User: How does a minibinder grip a surface where greasy helical patches lie among charged side chains, many of them arginines? The target is a nucleotidyltransferase domain-containing protein from Rhodococcus.

Target: MPEYIPEREALQKGVSRVAADAAQMRRIRADAKAKRARARVRDPERNRRLRELLIARSEDIAEVTVRYGATDISLFGSLARGDADQDSDIDLLVNLPGSYFDQALAMVELANELTELLGVRVDVSTRYLLAYRSDGGALRRRIECDEIPLTCLDF

Starting binder, 84 residues: SDSDDDGEDEEFGKEFVVSMLRFYKEVEESKVVSEELKKEMTEAMLPMLAAFITNPGDDDDEEADRVMDIFEKALVKYVKELQQ

Folding the sequences together gives this model.
Amino acid sequence: MPEYIPEREALQKGVSRVAADAAQMRRIRADAKAKRARARVRDPERNRRLRELLIARSEDIAEVTVRYGATDISLFGSLARGDADQDSDIDLLVNLPGSYFDQALAMVELANELTELLGVRVDVSTRYLLAYRSDGGALRRRIECDEIPLTCLDF
Amino acid sequence: SDSDDDGEDEEFGKEFVVSMLRFYKEVEESKVVSEELKKEMTEAMLPMLAAFITNPGDDDDEEADRVMDIFEKALVKYVKELQQ
């Protein structure tokens, strides 16, 4: 007669929860992709305003990022390219210390704290997490073409 | 919308990372799953999570779909081993 081990039941429940969470995240990303596929109207005034916000709050941003040990901080994405629209986020690329999950958790918390600080949605990616994507470096190369170090915005 | 729509999706992203970390630790610490399957699960999970939490910037996210399929196959193997 097989014996149930409580750890096995907990692991099976963990699998079910993870599968459901992944499916939910897939749905959320699919909805976001559909919205981005619609025609977008560039908003040069928002692009300029958001870059000015980053400059004006640079000391506050530095205080937050120092607490996370963040270094090599760059702006990327539509705001860096100059083609932001009314819904565009501030996209930041950073180095963070620690292992994969240390960085995954820290980038989410850092993004939340910067969003509250700036009053505009901030997304954060780490250079290490880009290395775990299976896209042959495609996103990294796109980011390398566009990124602007935050210290360069102060000029 | 009257509800705080995007705030709830942003909070789910954080919960997703926490959920994946909890599962990762459960897999790594498991005493009932082979080391080979632990490695397979970890190798499937990390690219999947990275694809979902990094911003692709532009349009297509076929990578996310592909790595999710790989992760789901690993989950099926994991469940079968747990049922032994």

Model: It has to cover those patches while leaving nearby charges with partners or water. All structures and binding effects here are a prediction model's plausible guesses, not measurements.

User: So if I introduce E63D and Q83L into the binder, does binding go down?

Model: No, predicted binding holds steady. The shorter D63 gives up a hydrogen bond to the backbone of target S134 and sits near the like charge of target D135, while binder position 83 stays peripheral. The starting design remains the current lead.

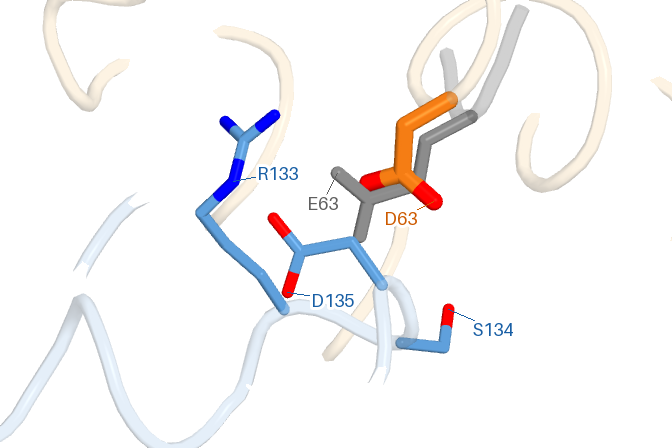
E63D beside target R133, S134 and D135, with the old side chain gray, the new one orange and target residues blue. Each close-up shows one of several predicted models, with close polar atoms joined by dashes; only those that persist from model to model count as bonds in the text.

User: Is K14Y with I53L an upgrade?

Model: Yes, a predicted upgrade. In the binder's first helix, Y14 trades a salt bridge with target E109 for a hydrogen bond and adds contact with target L105. In the second helix, L53 still rests against target A104 and M107. The ring may cover nonpolar surface better, but neither replacement is tested alone. Both enter the current lead.

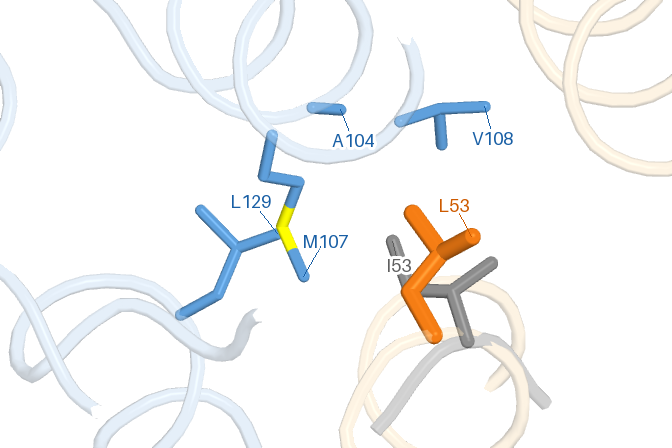
I53L beside target A104, M107, V108 and L129.

User: What's the effect of M68W on binding?

Model: Neutral, as modelled. Tryptophan in the binder's third helix lies against target A22 and R26, as methionine does, while binder D69 loses its salt bridge to that arginine. The current lead keeps methionine.

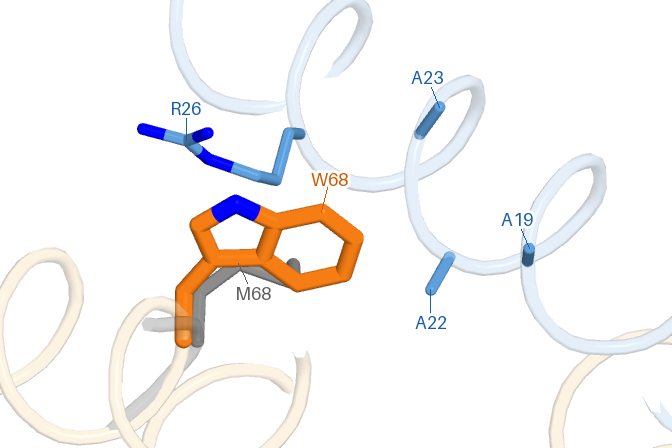
M68W beside target A19, A22, A23 and R26.

User: Would T54E be considered an affinity-maturing change?

Model: No, it sharply erodes predicted affinity. T54, in the loop after the binder's second helix, nestles against target S125, L129 and L130 and hydrogen-bonds to target R133. Glutamate bonds to target S125 and T126 instead. A longer, charged side chain probably suits this partly nonpolar niche poorly, so T54 stays.

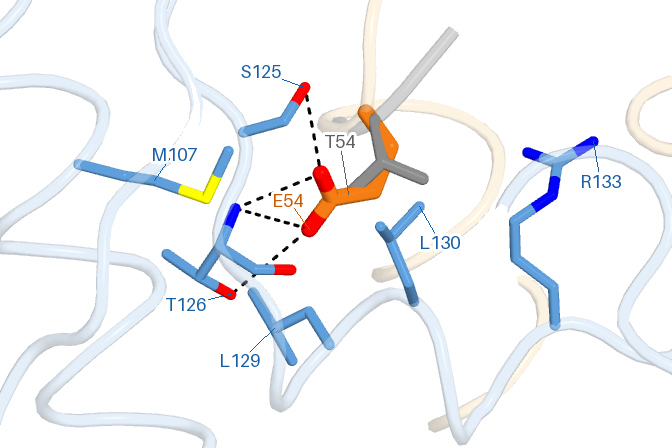
T54E among target S125, T126, L129, L130 and R133.

User: If I introduce F16L and F23I, does binding go down?

Model: Yes, predicted binding drops steeply. In the binder's first helix, L16 still meets target D21 and M25, but I23 loses target V15 while keeping G14 and V18. A flat ring may cover the surface around that glycine better than a branched chain, though the two replacements' effects are not separated. Neither is kept.

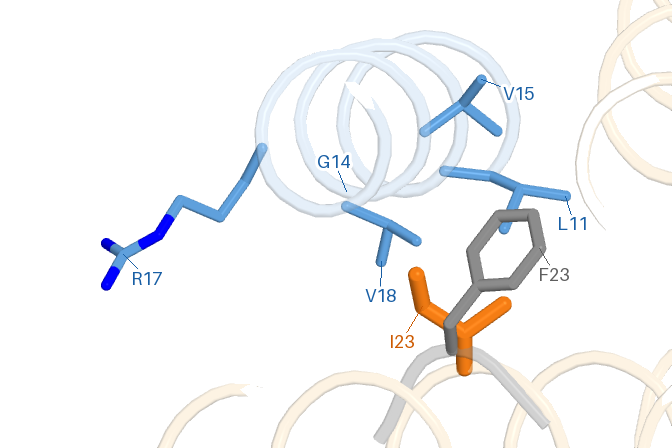
F23I beside target G14, V15 and V18.

User: Is P47A with E81R an upgrade?

Model: No, more of a sidegrade in the prediction. Before and after, binder position 47 only grazes target Y132 and S134, and position 81 only grazes target R8. That may explain the indifference, and the current lead stands.

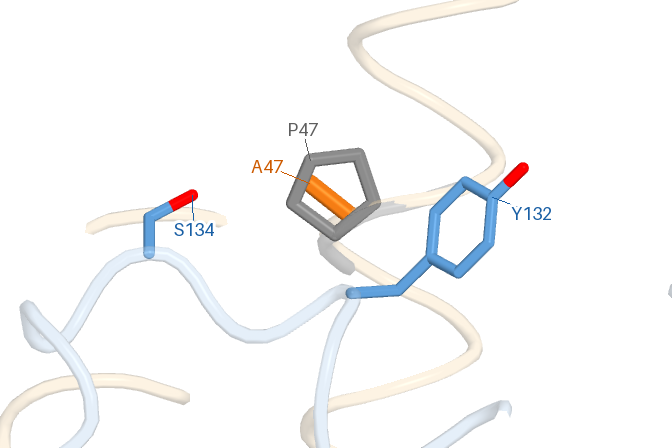
P47A near target Y132 and S134.

User: What does F23Y do to binding?

Model: Negative, by prediction. Tyrosine keeps contact with target V15 and V18 but loses G14, and binder S19 loses its hydrogen bonds to target R17. The added hydroxyl may keep the ring from settling closely on the target helix. Phenylalanine stays.

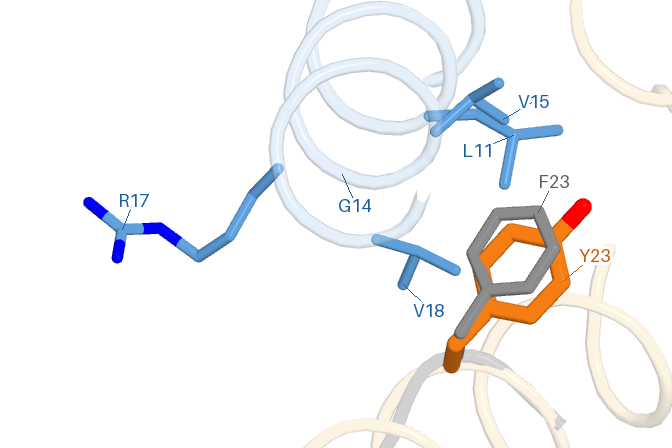
F23Y beside target G14, V15, R17 and V18.

User: Would R22E count as affinity-maturing?

Model: No, computed affinity stays flat. R22, in the binder's first helix, lies against target R17, so reversing its charge removes a possible repulsion. Yet the glutamate hardly reaches that arginine and forms no salt bridge. It is not carried forward.

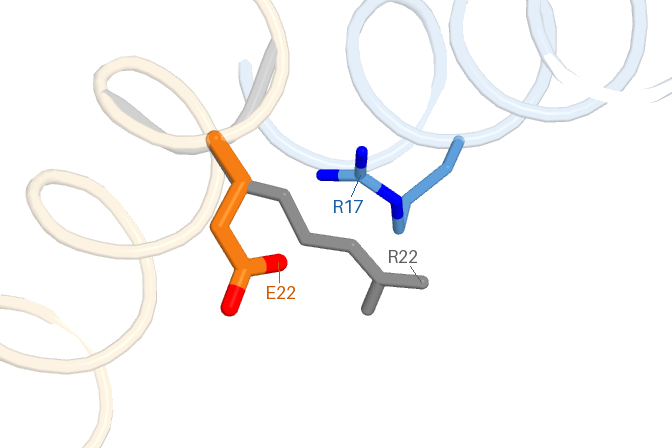
R22E near target R17.

User: So if I introduce T54L and D69K, does binding go down?

Model: Yes, it is predicted to fall a long way. Binder L54 extends its contacts to target L139 but cannot hydrogen-bond to target R133 through its side chain. Binder K69 loses the salt bridge to target R26. Either could matter, though T54E also loses the R133 bond, suggesting a need for something small and polar. The variant is set aside.

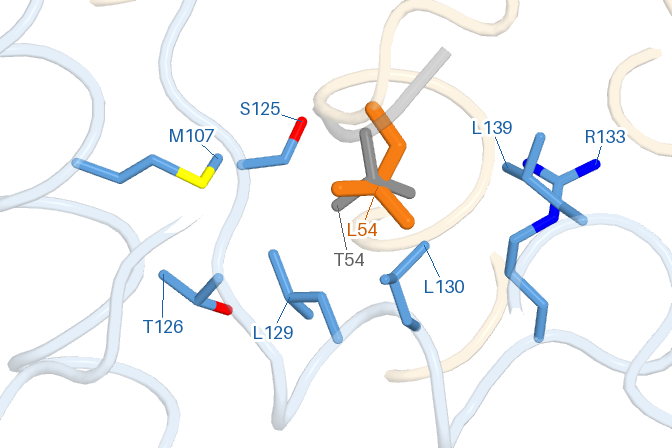
T54L among target S125, L129, L130, R133 and L139.

User: Is V32A with Y78R an upgrade?

Model: No, a large predicted downgrade. In a binder loop, A32 keeps contact with target E7 but loses R8. In the third helix, Y78 covers target L11 and V15, whereas arginine finds no lasting partner. Uncovering that nonpolar patch is a plausible cause, though the pairing leaves it unproven. Both are discarded.

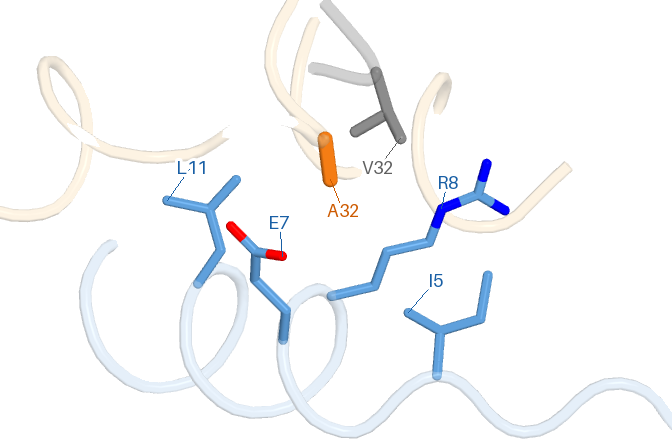
V32A near target I5, E7, R8 and L11.

User: What's the effect of L21K on binding?

Model: Positive, as predicted. Lysine in the binder's first helix lies against target F101, as leucine does. Its carbon chain can cover a ring while its charged tip stays in water, but the contacts don't explain the gain, and some elsewhere are lost. K21 joins Y14 and L53 in the current lead.

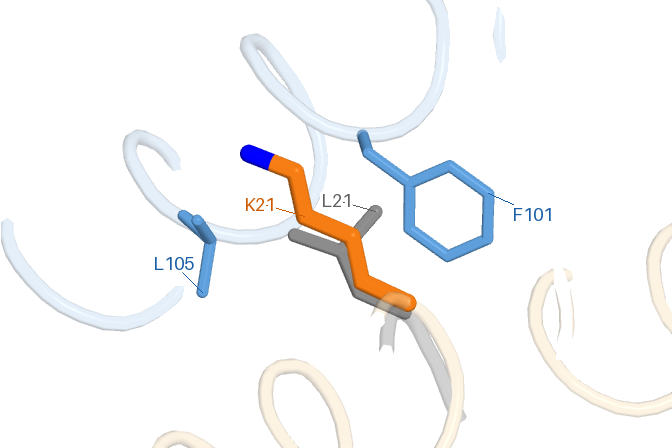
L21K beside target F101 and L105.

User: Would D58N with Y78M mature affinity?

Model: No, modelled affinity stays flat. In the binder's loop, N58 loses the salt bridge to target R40, while M78 covers target L11 and V15. Compared with the Y78R variant, this suggests that position 78 needs nonpolar character more than a ring. The current lead is unchanged.

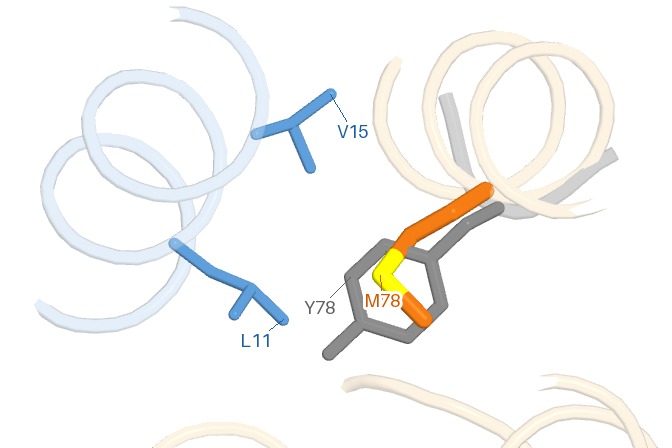
Y78M beside target L11 and V15.

User: If I introduce F16D and F52D, does binding go down?

Model: No, it is predicted to hold steady. Binder D16 loses the ring's packing and sits near the like charge of target D21, while D52, in the second helix, keeps target M25 but loses R29. New salt bridges, from binder E10 to target R27 and binder E26 to target R17, might compensate, but the contacts don't readily explain such tolerance. Neither is adopted.

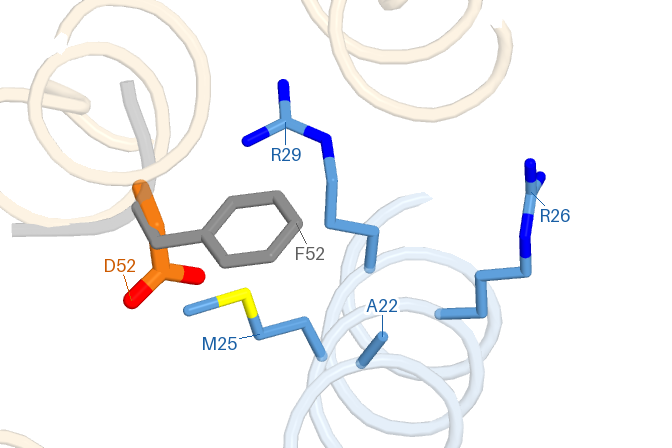
F52D beside target A22, M25, R26 and R29.

User: Is F12W with L46D an upgrade?

Model: No, a severe downgrade in the prediction. Binder W12 keeps the same partners, target D21, Q24, M25 and I28. In the second helix, D46 retains a backbone hydrogen bond to target Y100 but stops packing against Y100 and F101. Placing a carboxylate by those rings seems the likelier cost, although tryptophan's bulk could contribute. The current lead stands.

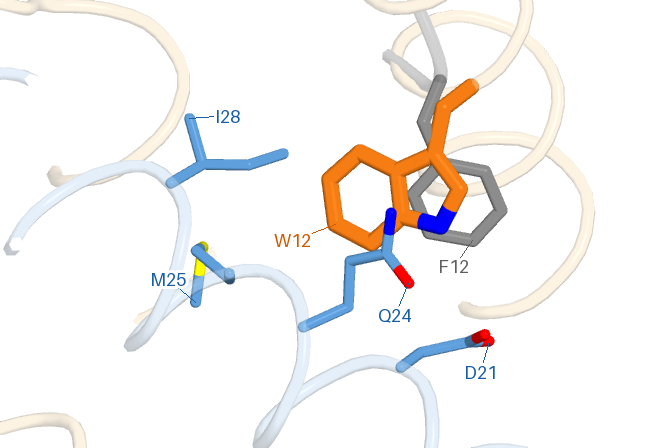
F12W beside target D21, Q24, M25 and I28.

User: How does D65N affect binding?

Model: Neutral, as computed. In the binder's third helix, a salt bridge to target R26 becomes a hydrogen bond, so an uncharged polar partner appears sufficient. The current lead keeps D65.

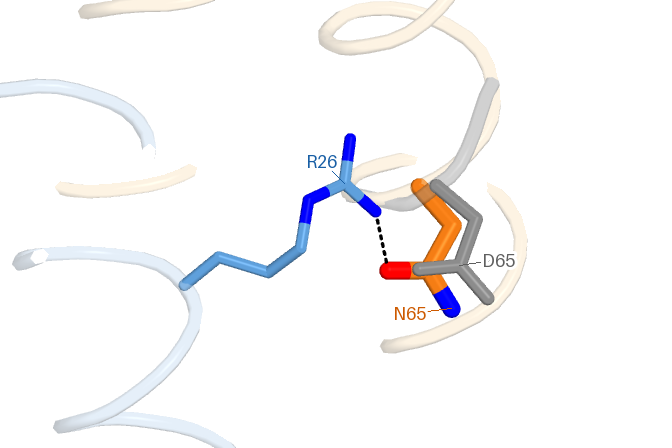
D65N beside target R26.

User: Would S19R with V32N be considered affinity-maturing?

Model: No, expected affinity stays level. In the binder's first helix, R19 forms a salt bridge with target D21 but approaches the positive target R17, effects that may cancel. Binder N32 loses valine's contacts with target E7 and R8. Neither is retained.

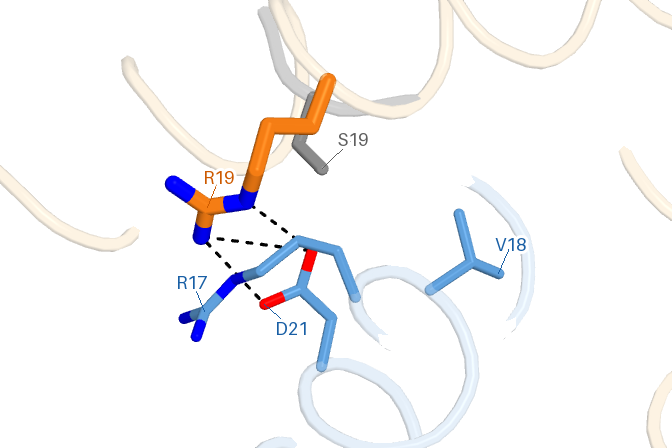
S19R beside target R17, V18 and D21.

User: So if I introduce V32L, does binding go down?

Model: No, predicted binding holds. Leucine keeps target E7 and R8 and also reaches L11. Binder position 32 thus seems permissive, which points further toward Y78R as the trouble in the V32A variant. Valine stays.

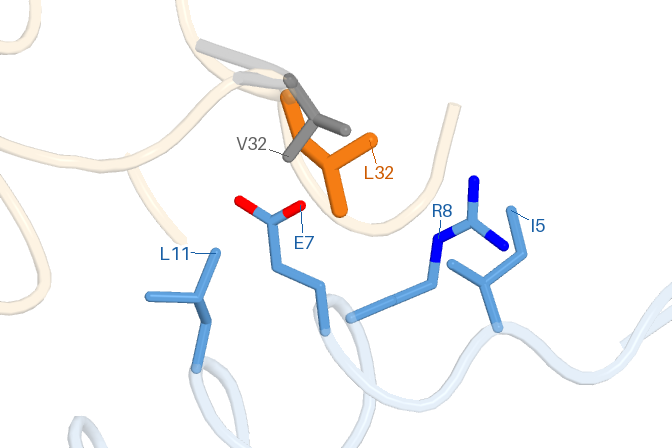
V32L near target I5, E7, R8 and L11.

User: Is D58K an upgrade?

Model: No, a predicted sidegrade. This binder loop residue swaps a salt bridge with target R40 for one with target D91, while coming close to the positive target R36. The mixed surroundings seem to accept either charge, and D58 remains.

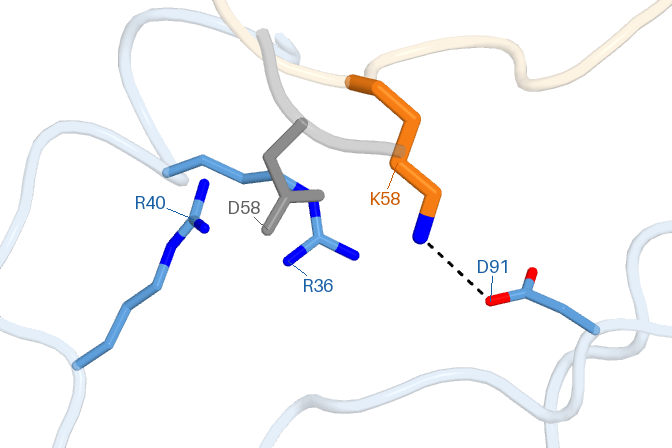
D58K among target R36, R40 and D91.

User: Which design comes out best overall, and what does this target want?

Model: The best carries K14Y, I53L and L21K. It is predicted to bind far better than the start, with a confidently modelled interface.

Final binder: SDSDDDGEDEEFGYEFVVSMKRFYKEVEESKVVSEELKKEMTEAMLPMLAAFLTNPGDDDDEEADRVMDIFEKALVKYVKELQQ

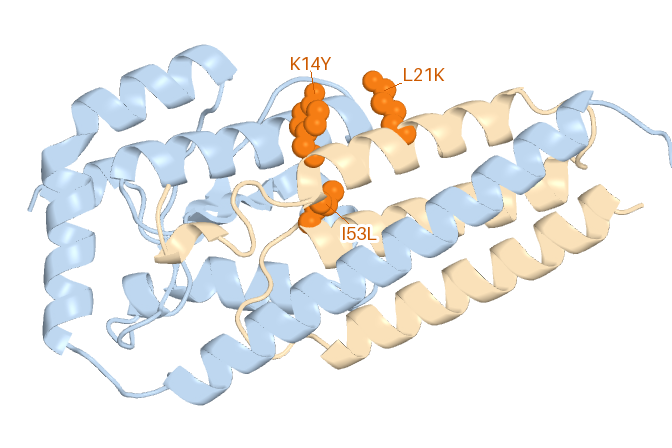
The final complex, with the target pale blue, the binder pale orange and side chains that differ from the start as orange spheres.

The predictions most clearly favor phenylalanine at binder position 23, over target G14, V15 and V18, and threonine at 54, hydrogen-bonded to target R133. Paired replacements suggest keeping leucine at 46 against target Y100 and F101, and a largely nonpolar side chain at 78 against target V15. Along the target helix running from F101 to E109, they favor binder K21 and the combination of Y14 with L53.

Binder positions 22, 32, 58, 63, 65 and 68 tolerate change without predicted gain, as do 16 and 52 when both become aspartate, so an extra contact or salt bridge is no guarantee of improvement. The predictions argue against removing or hydroxylating the ring at 23, putting a larger side chain at 54, and bringing charge into the nonpolar contacts at 46 and 78.